# Reading a nanobody interface on a PIN-like protein

The target is a DUF5615 family PIN-like protein from an Ignavibacteria bacterium, possibly a single domain of it.

Target sequence: MSLLFDNNLSVKLVQLLSDCFPGSVHVIDIGMQNSNDLDIWKYAKDKDLTIVSKDKDFYHLSSALGSPPKLIWMIVGNCKIMDTVDIIRTNQEEIIDFILGGKDMLVLERSQI

The site includes a helical patch spanning K56 to L65, a second one carrying N91, E94, D97 and F98, the loop residue K103, and strand residues W73 and M105 to E109. The binder is a 121-residue nanobody.

Starting nanobody sequence: QVQLQESGGGLVQAGGSLRLSCAASGRTFGILFMGWYRQAPGKERELVATIDSDGSPFYADSVRGRFTIARDNAKNTVYLQMNSLNPEDTAVYYCNAVLLSDYTNEADNYWGQGTQVTVSS

Predicted structure:
Amino acid sequence: MSLLFDNNLSVKLVQLLSDCFPGSVHVIDIGMQNSNDLDIWKYAKDKDLTIVSKDKDFYHLSSALGSPPKLIWMIVGNCKIMDTVDIIRTNQEEIIDFILGGKDMLVLERSQI
Amino acid sequence: QVQLQESGGGLVQAGGSLRLSCAASGRTFGILFMGWYRQAPGKERELVATIDSDGSPFYADSVRGRFTIARDNAKNTVYLQMNSLNPEDTAVYYCNAVLLSDYTNEADNYWGQGTQVTVSS
């Protein structure tokens, strides 16, 4: 199960999450850092990648076109890279179930304890 | 879970106006976005406008300045005011709502049945 991290997320997430999501990439790793969102969408579809983004544009694409690809939409406020790592790790089981399931989108938020 | 009912479509002359309404009923708690998409024959469905739970609108470039989306939370209804219509706005317009699932952090798209808007020259 491989993730594609959008420009609005750190390229460092690939390394920091390599133990739980091996084979994941960032748009920089595939040379698409300057590509429009539709081209990234089509790449993810072709390569069977799940997009991870904070960007509303991918949410709009998911609603218009449906999966594949699947979208993990991160609704996080003020957030450091390690907070992003912690959100993804904490929800690893749900992310795996989502990728294997039939739904188009998963919404991840910061925990409100 | 949620049911969406569109109204307000029809035939209008170029330069005219229409107002679309979409009433949401059933489970309306947890709606993240409501909005409008459109599909012309032979084309993919495309975004027109969305409005989030905070009332912040987003518009496709092709309609910005001509269309206005508004939400009445008390009636669970979203409106699309369409002004300065031209023939390229001709399409079936679909109301959309995106809801969180009851049991997971997954979100589902819900769609109305669509309403035809036809703009004559």

Numbering runs sequentially along each chain, without an antibody numbering scheme. All structures and outcomes here are computed predictions, and none has been checked by experiment. Each candidate makes one substitution in the best design so far and is compared with that design.

## CDR1, CDR2 and the CDR3 aspartate

Problem: What happens when D52W puts a bulky aromatic side chain into the nanobody's CDR2?

Solution: Predicted binding is weaker. D52 forms a salt bridge with target K56, whereas tryptophan rests against target K56 and W73, and binder T50 adds contact with target H60. The charge pair is probably worth more than the extra packing, and D52 stays.

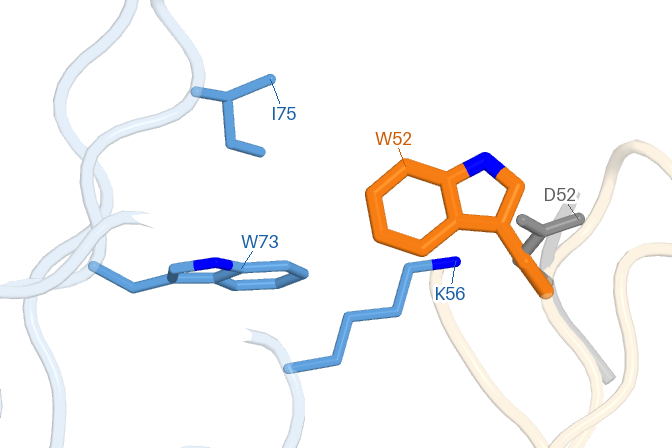
D52W beside target K56, W73 and I75, with the old side chain gray, the new one orange and target residues blue. In every panel, a dashed line is a polar contact in that particular model; a bond that most other predictions lack is treated as absent in the text.

Problem: L32V shortens a hydrophobic side chain in CDR1. How does the candidate compare?

Solution: It scores below the starting design. L32 only grazes target W73 and V107, and valine makes no consistent contact. Even this light touch may be useful, so leucine is retained.

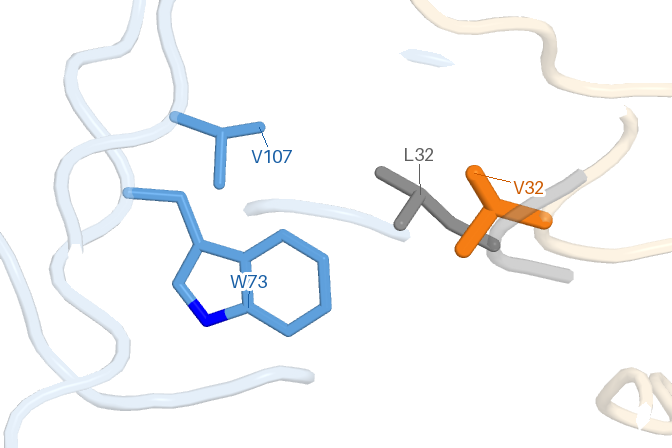
L32V with target W73 and V107.

Problem: Next door in CDR1, F33L trades an aromatic ring for a branched aliphatic group. What follows?

Solution: The result is a predicted loss. F33 lies against target K56, Y59 and W73, while leucine reaches only Y59. It is still hydrophobic, but its shape seems to suit this spot less well.

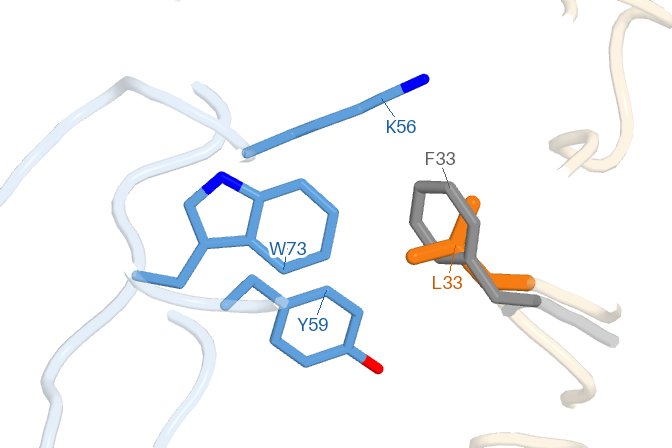
F33L with target K56, Y59 and W73.

Problem: D108E lengthens an acidic side chain in CDR3 by one carbon. Does the prediction move?

Solution: It is essentially unchanged. Both acids lie against target K103 and form a salt bridge with it, perhaps because the flexible lysine can accommodate either length. The design keeps D108.

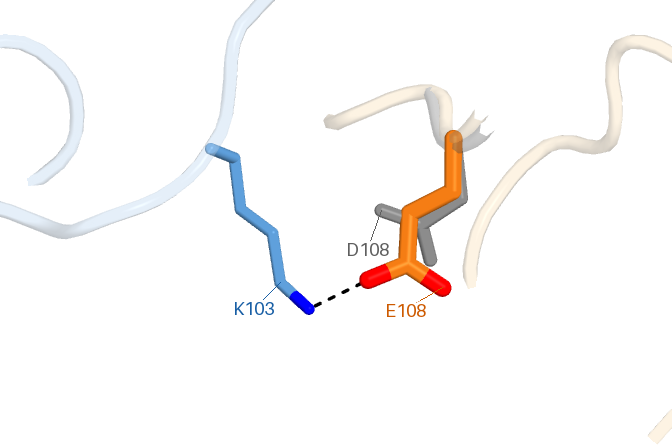
D108E with target K103.

Problem: What does F33M, which places a flexible, unbranched side chain in CDR1, do?

Solution: It brings a predicted gain and becomes the best design so far. Methionine keeps phenylalanine's contacts with target K56 and Y59, though not with W73 in this model, and binder T50 now packs against target H60. Since leucine loses ground here, adaptable shape may matter more than hydrophobicity alone.

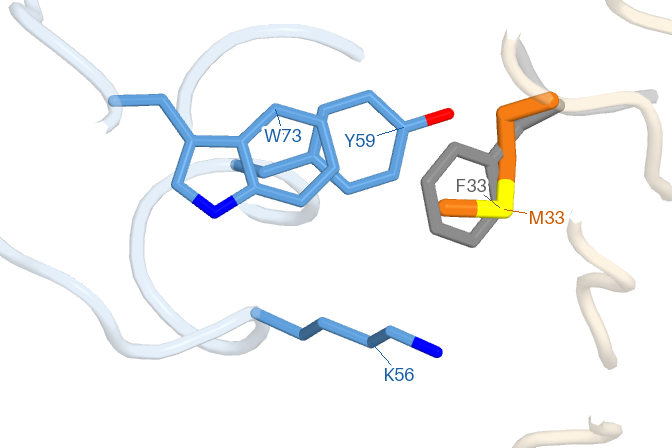
F33M with target K56, Y59 and W73.

Problem: With M33 in place, F58L removes an aromatic ring from CDR2. How does it fare?

Solution: By the model, this candidate is much less likely to bind. Both side chains touch target H60, so the contact partner alone does not explain the drop. A flat ring may fit against the histidine in a way leucine cannot, and F58 stays.

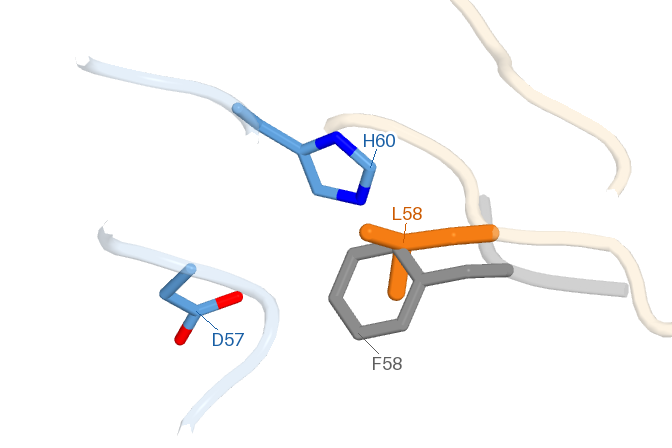
F58L with target D57 and H60.

## Position 100 and the neighbourhood of target E109

Problem: L100K swaps a hydrophobic CDR3 residue for a positively charged one. What is the effect?

Solution: Predicted binding is stronger, and K100 is carried forward alongside M33. Leucine sits against target V107, whereas lysine forms a salt bridge with E109 on the same strand. Binder N105 also gains packing against target L106 and L108, so the benefit may come from both the charge pair and a better-seated loop.

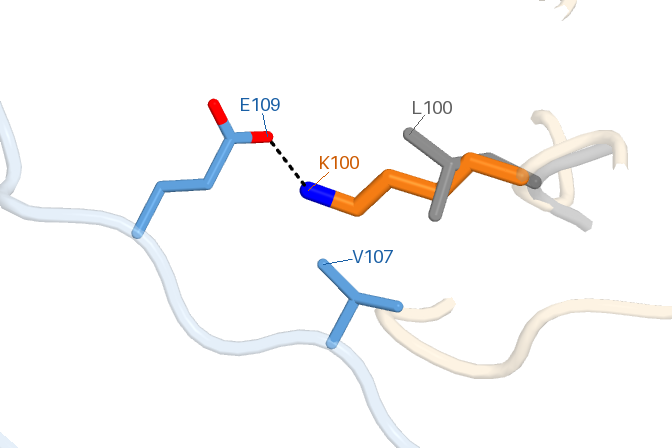
L100K with target V107 and E109.

Problem: How does K100T, a short polar side chain at the same position, compare?

Solution: It scores below the lysine design. The salt bridge to target E109 disappears, and threonine finds no lasting partner. It presumably lacks the necessary reach and charge, so K100 remains.

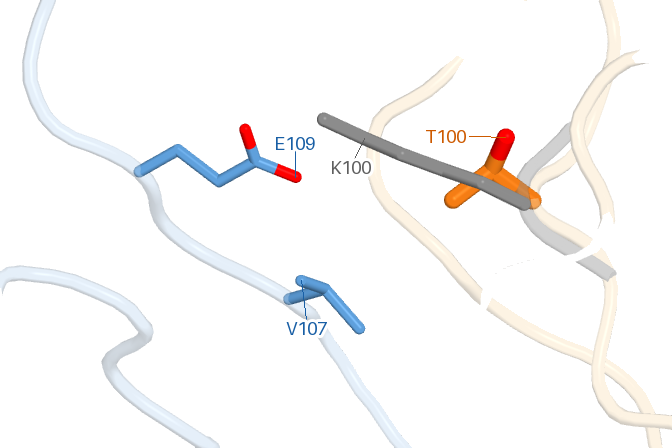
K100T with target V107 and E109.

## The target's K56–H60 patch and M105 strand

Problem: F58R brings a long, positively charged side chain to CDR2. What does the model make of it?

Solution: It shows a large predicted loss. Arginine keeps phenylalanine's contact with target H60 and adds a salt bridge to target D57, yet that does not compensate. Together with F58L, this suggests that the aromatic ring itself matters.

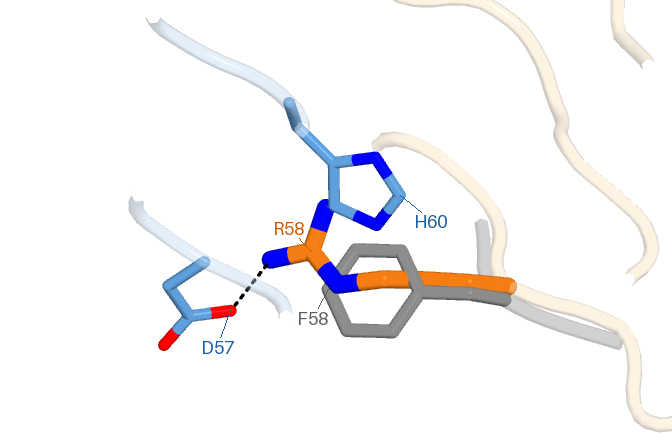
F58R with target D57 and H60.

Problem: A107S adds a single hydroxyl group in CDR3. What is the outcome?

Solution: Predicted binding is far weaker. The backbone hydrogen bond to target M105 survives, and binder F58 gains contact with target D57. However, packing is lost between binder E44, D108 and N109 and target L65, K103 and S63, respectively. Such scattered changes suggest that the hydroxyl shifts how the nanobody sits, and A107 stays.

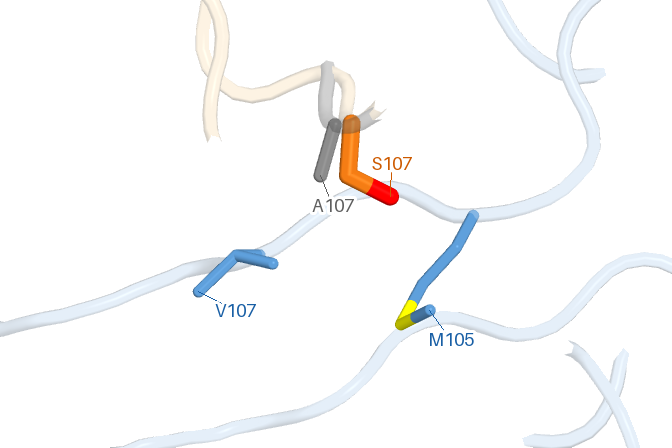
A107S with target M105 and V107.

Problem: M33E introduces a negative charge into CDR1. How does this candidate do?

Solution: It scores about level with the best design so far, which keeps M33. Methionine packs against target K56 and Y59. Glutamate still rests on Y59, forms a salt bridge with K56 and hydrogen bonds to Y59 and H60, while binder L32 loses contact with target V107. The polar bonds may roughly offset the cost of burying a charge.

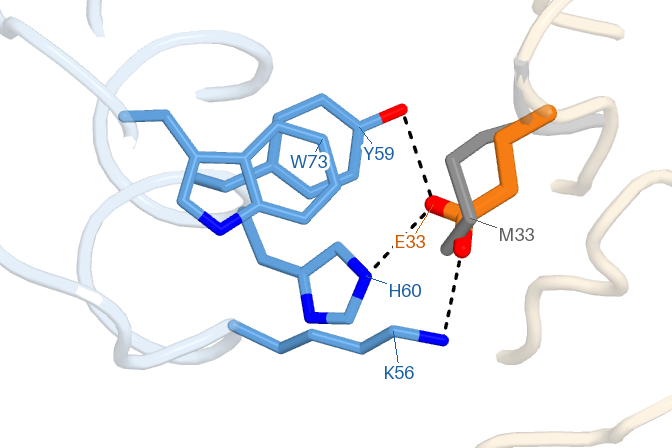
M33E with target K56, Y59, H60 and W73.

## CDR3 and the target's N91–F98 patch

Problem: E106W replaces a CDR3 acid with the largest aromatic side chain. What results?

Solution: The candidate is less likely to bind, by the model. Glutamate lies against target F98 and K103. Tryptophan keeps those contacts and adds target E94, D97 and L106, while binder N105 gains a hydrogen bond to target N91. The wider contact does not explain the loss, though the double ring may fit awkwardly.

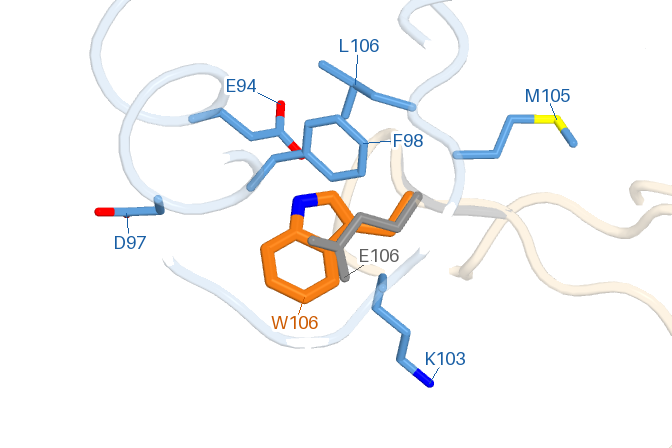
E106W with target E94, D97, F98, K103, M105 and L106.

Problem: What about E106Y, a single ring bearing a hydroxyl at that position?

Solution: This is a predicted gain, and Y106 joins M33 and K100 in the best design so far. Tyrosine extends glutamate's packing on target F98 and K103 to target E94 and L106, and hydrogen bonds to the F98 backbone. Binder N105 again bonds to target N91, but tryptophan produces that too. Tyrosine's size and its backbone bond are therefore likelier explanations.

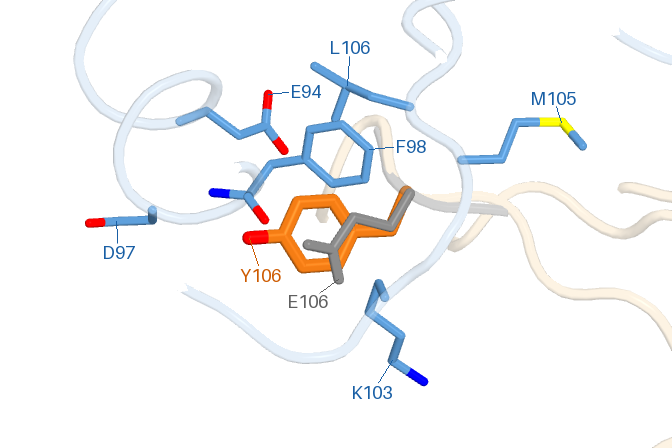
E106Y with target E94, D97, F98, K103, M105 and L106.

Problem: A107N puts an amide side chain in place of the CDR3 methyl group. How does it compare?

Solution: It scores far below the best design so far. Alanine pairs its backbone with target M105, but with asparagine the model cannot place the nanobody reliably, so no new contacts can be read. As with serine, a larger, polar group seems unwelcome here.

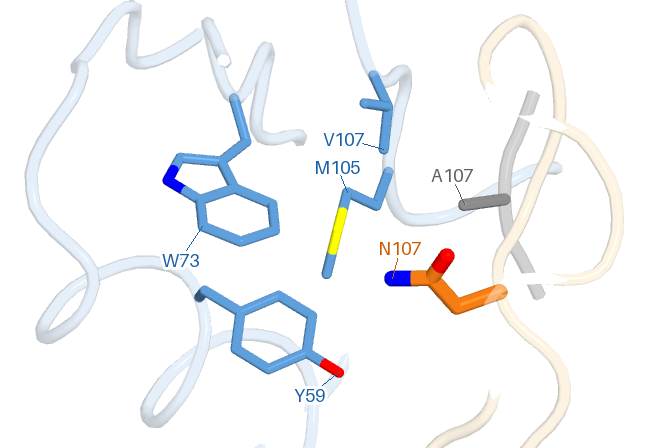
A107N with target Y59, W73, M105 and V107.

Problem: T104H installs an imidazole ring in CDR3. What is the effect?

Solution: Predicted binding is much weaker. Threonine and histidine each only brush target E94, but binder Y106 loses its hydrogen bond to the target F98 backbone. T104 may help shape the loop, an indirect role, and it is retained.

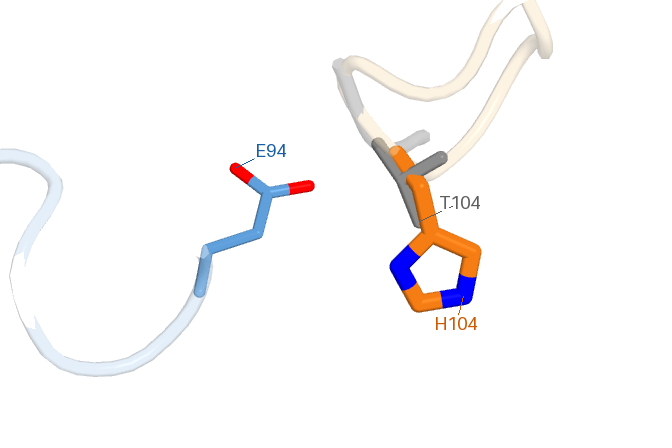
T104H with target E94.

Problem: N105T exchanges one small polar CDR3 residue for another. What happens?

Solution: A large predicted loss follows. Threonine preserves asparagine's bonds and packing with target E94 and its backbone pairing with target V107. It loses the hydrogen bond to target N91 and the packing on target L106 and L108. Binder N96 gains a bond to target Y59, apparently too little to make up for these, and N105 stays.

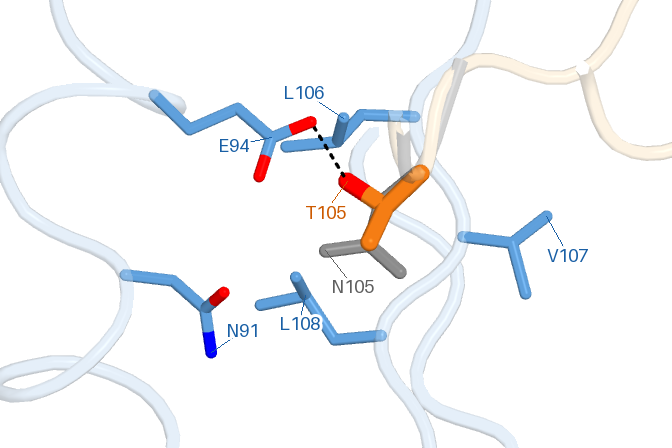
N105T with target N91, E94, L106, V107 and L108.

## The assembled interface

The best design overall combines F33M, L100K and E106Y. It scores far above the start, and its interface is predicted with confidence. In its model, M33 touches target Y59 and W73, and K100's salt bridge is not among the steady contacts, so that pairing is less certain.

Final sequence: QVQLQESGGGLVQAGGSLRLSCAASGRTFGILMMGWYRQAPGKERELVATIDSDGSPFYADSVRGRFTIARDNAKNTVYLQMNSLNPEDTAVYYCNAVLKSDYTNYADNYWGQGTQVTVSS

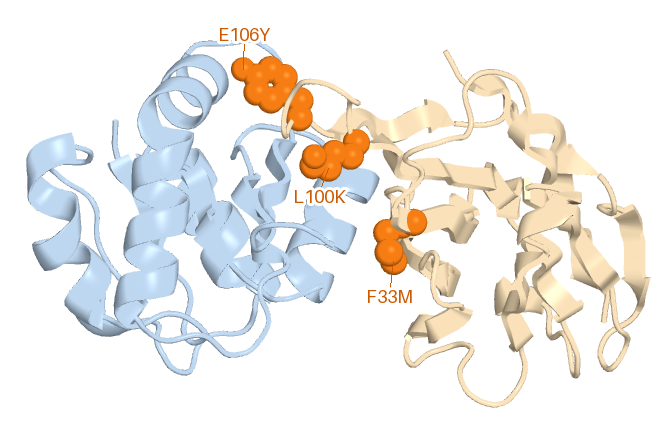
The whole final complex, with the target pale blue, the binder pale orange and side chains that differ from the start as orange spheres.

## What this target wants

The predictions favor a CDR3 whose backbone pairs with the target's M105–V107 strand. On the binder, that means asparagine at 105 reaching target N91 and E94, tyrosine at 106 against target F98, and a small alanine at 107, with threonine retained at 104. Nearby, they favor lysine at 100 and either acid at 108, facing target K103.

Around the target's K56–H60 patch, they favor aromatic F58, acidic D52, leucine at 32 and a flexible methionine or glutamate at 33. Binder Y37, L47, T50, V98, N109 and W111 also contact the target's Y59–A64 stretch, though their alternatives are untested.

The predictions argue most strongly against removing the ring at 58, adding polar bulk at 107, or introducing T104H or N105T. They also disfavor tryptophan at 52 or 106, where touching more of the target comes with weaker predicted binding.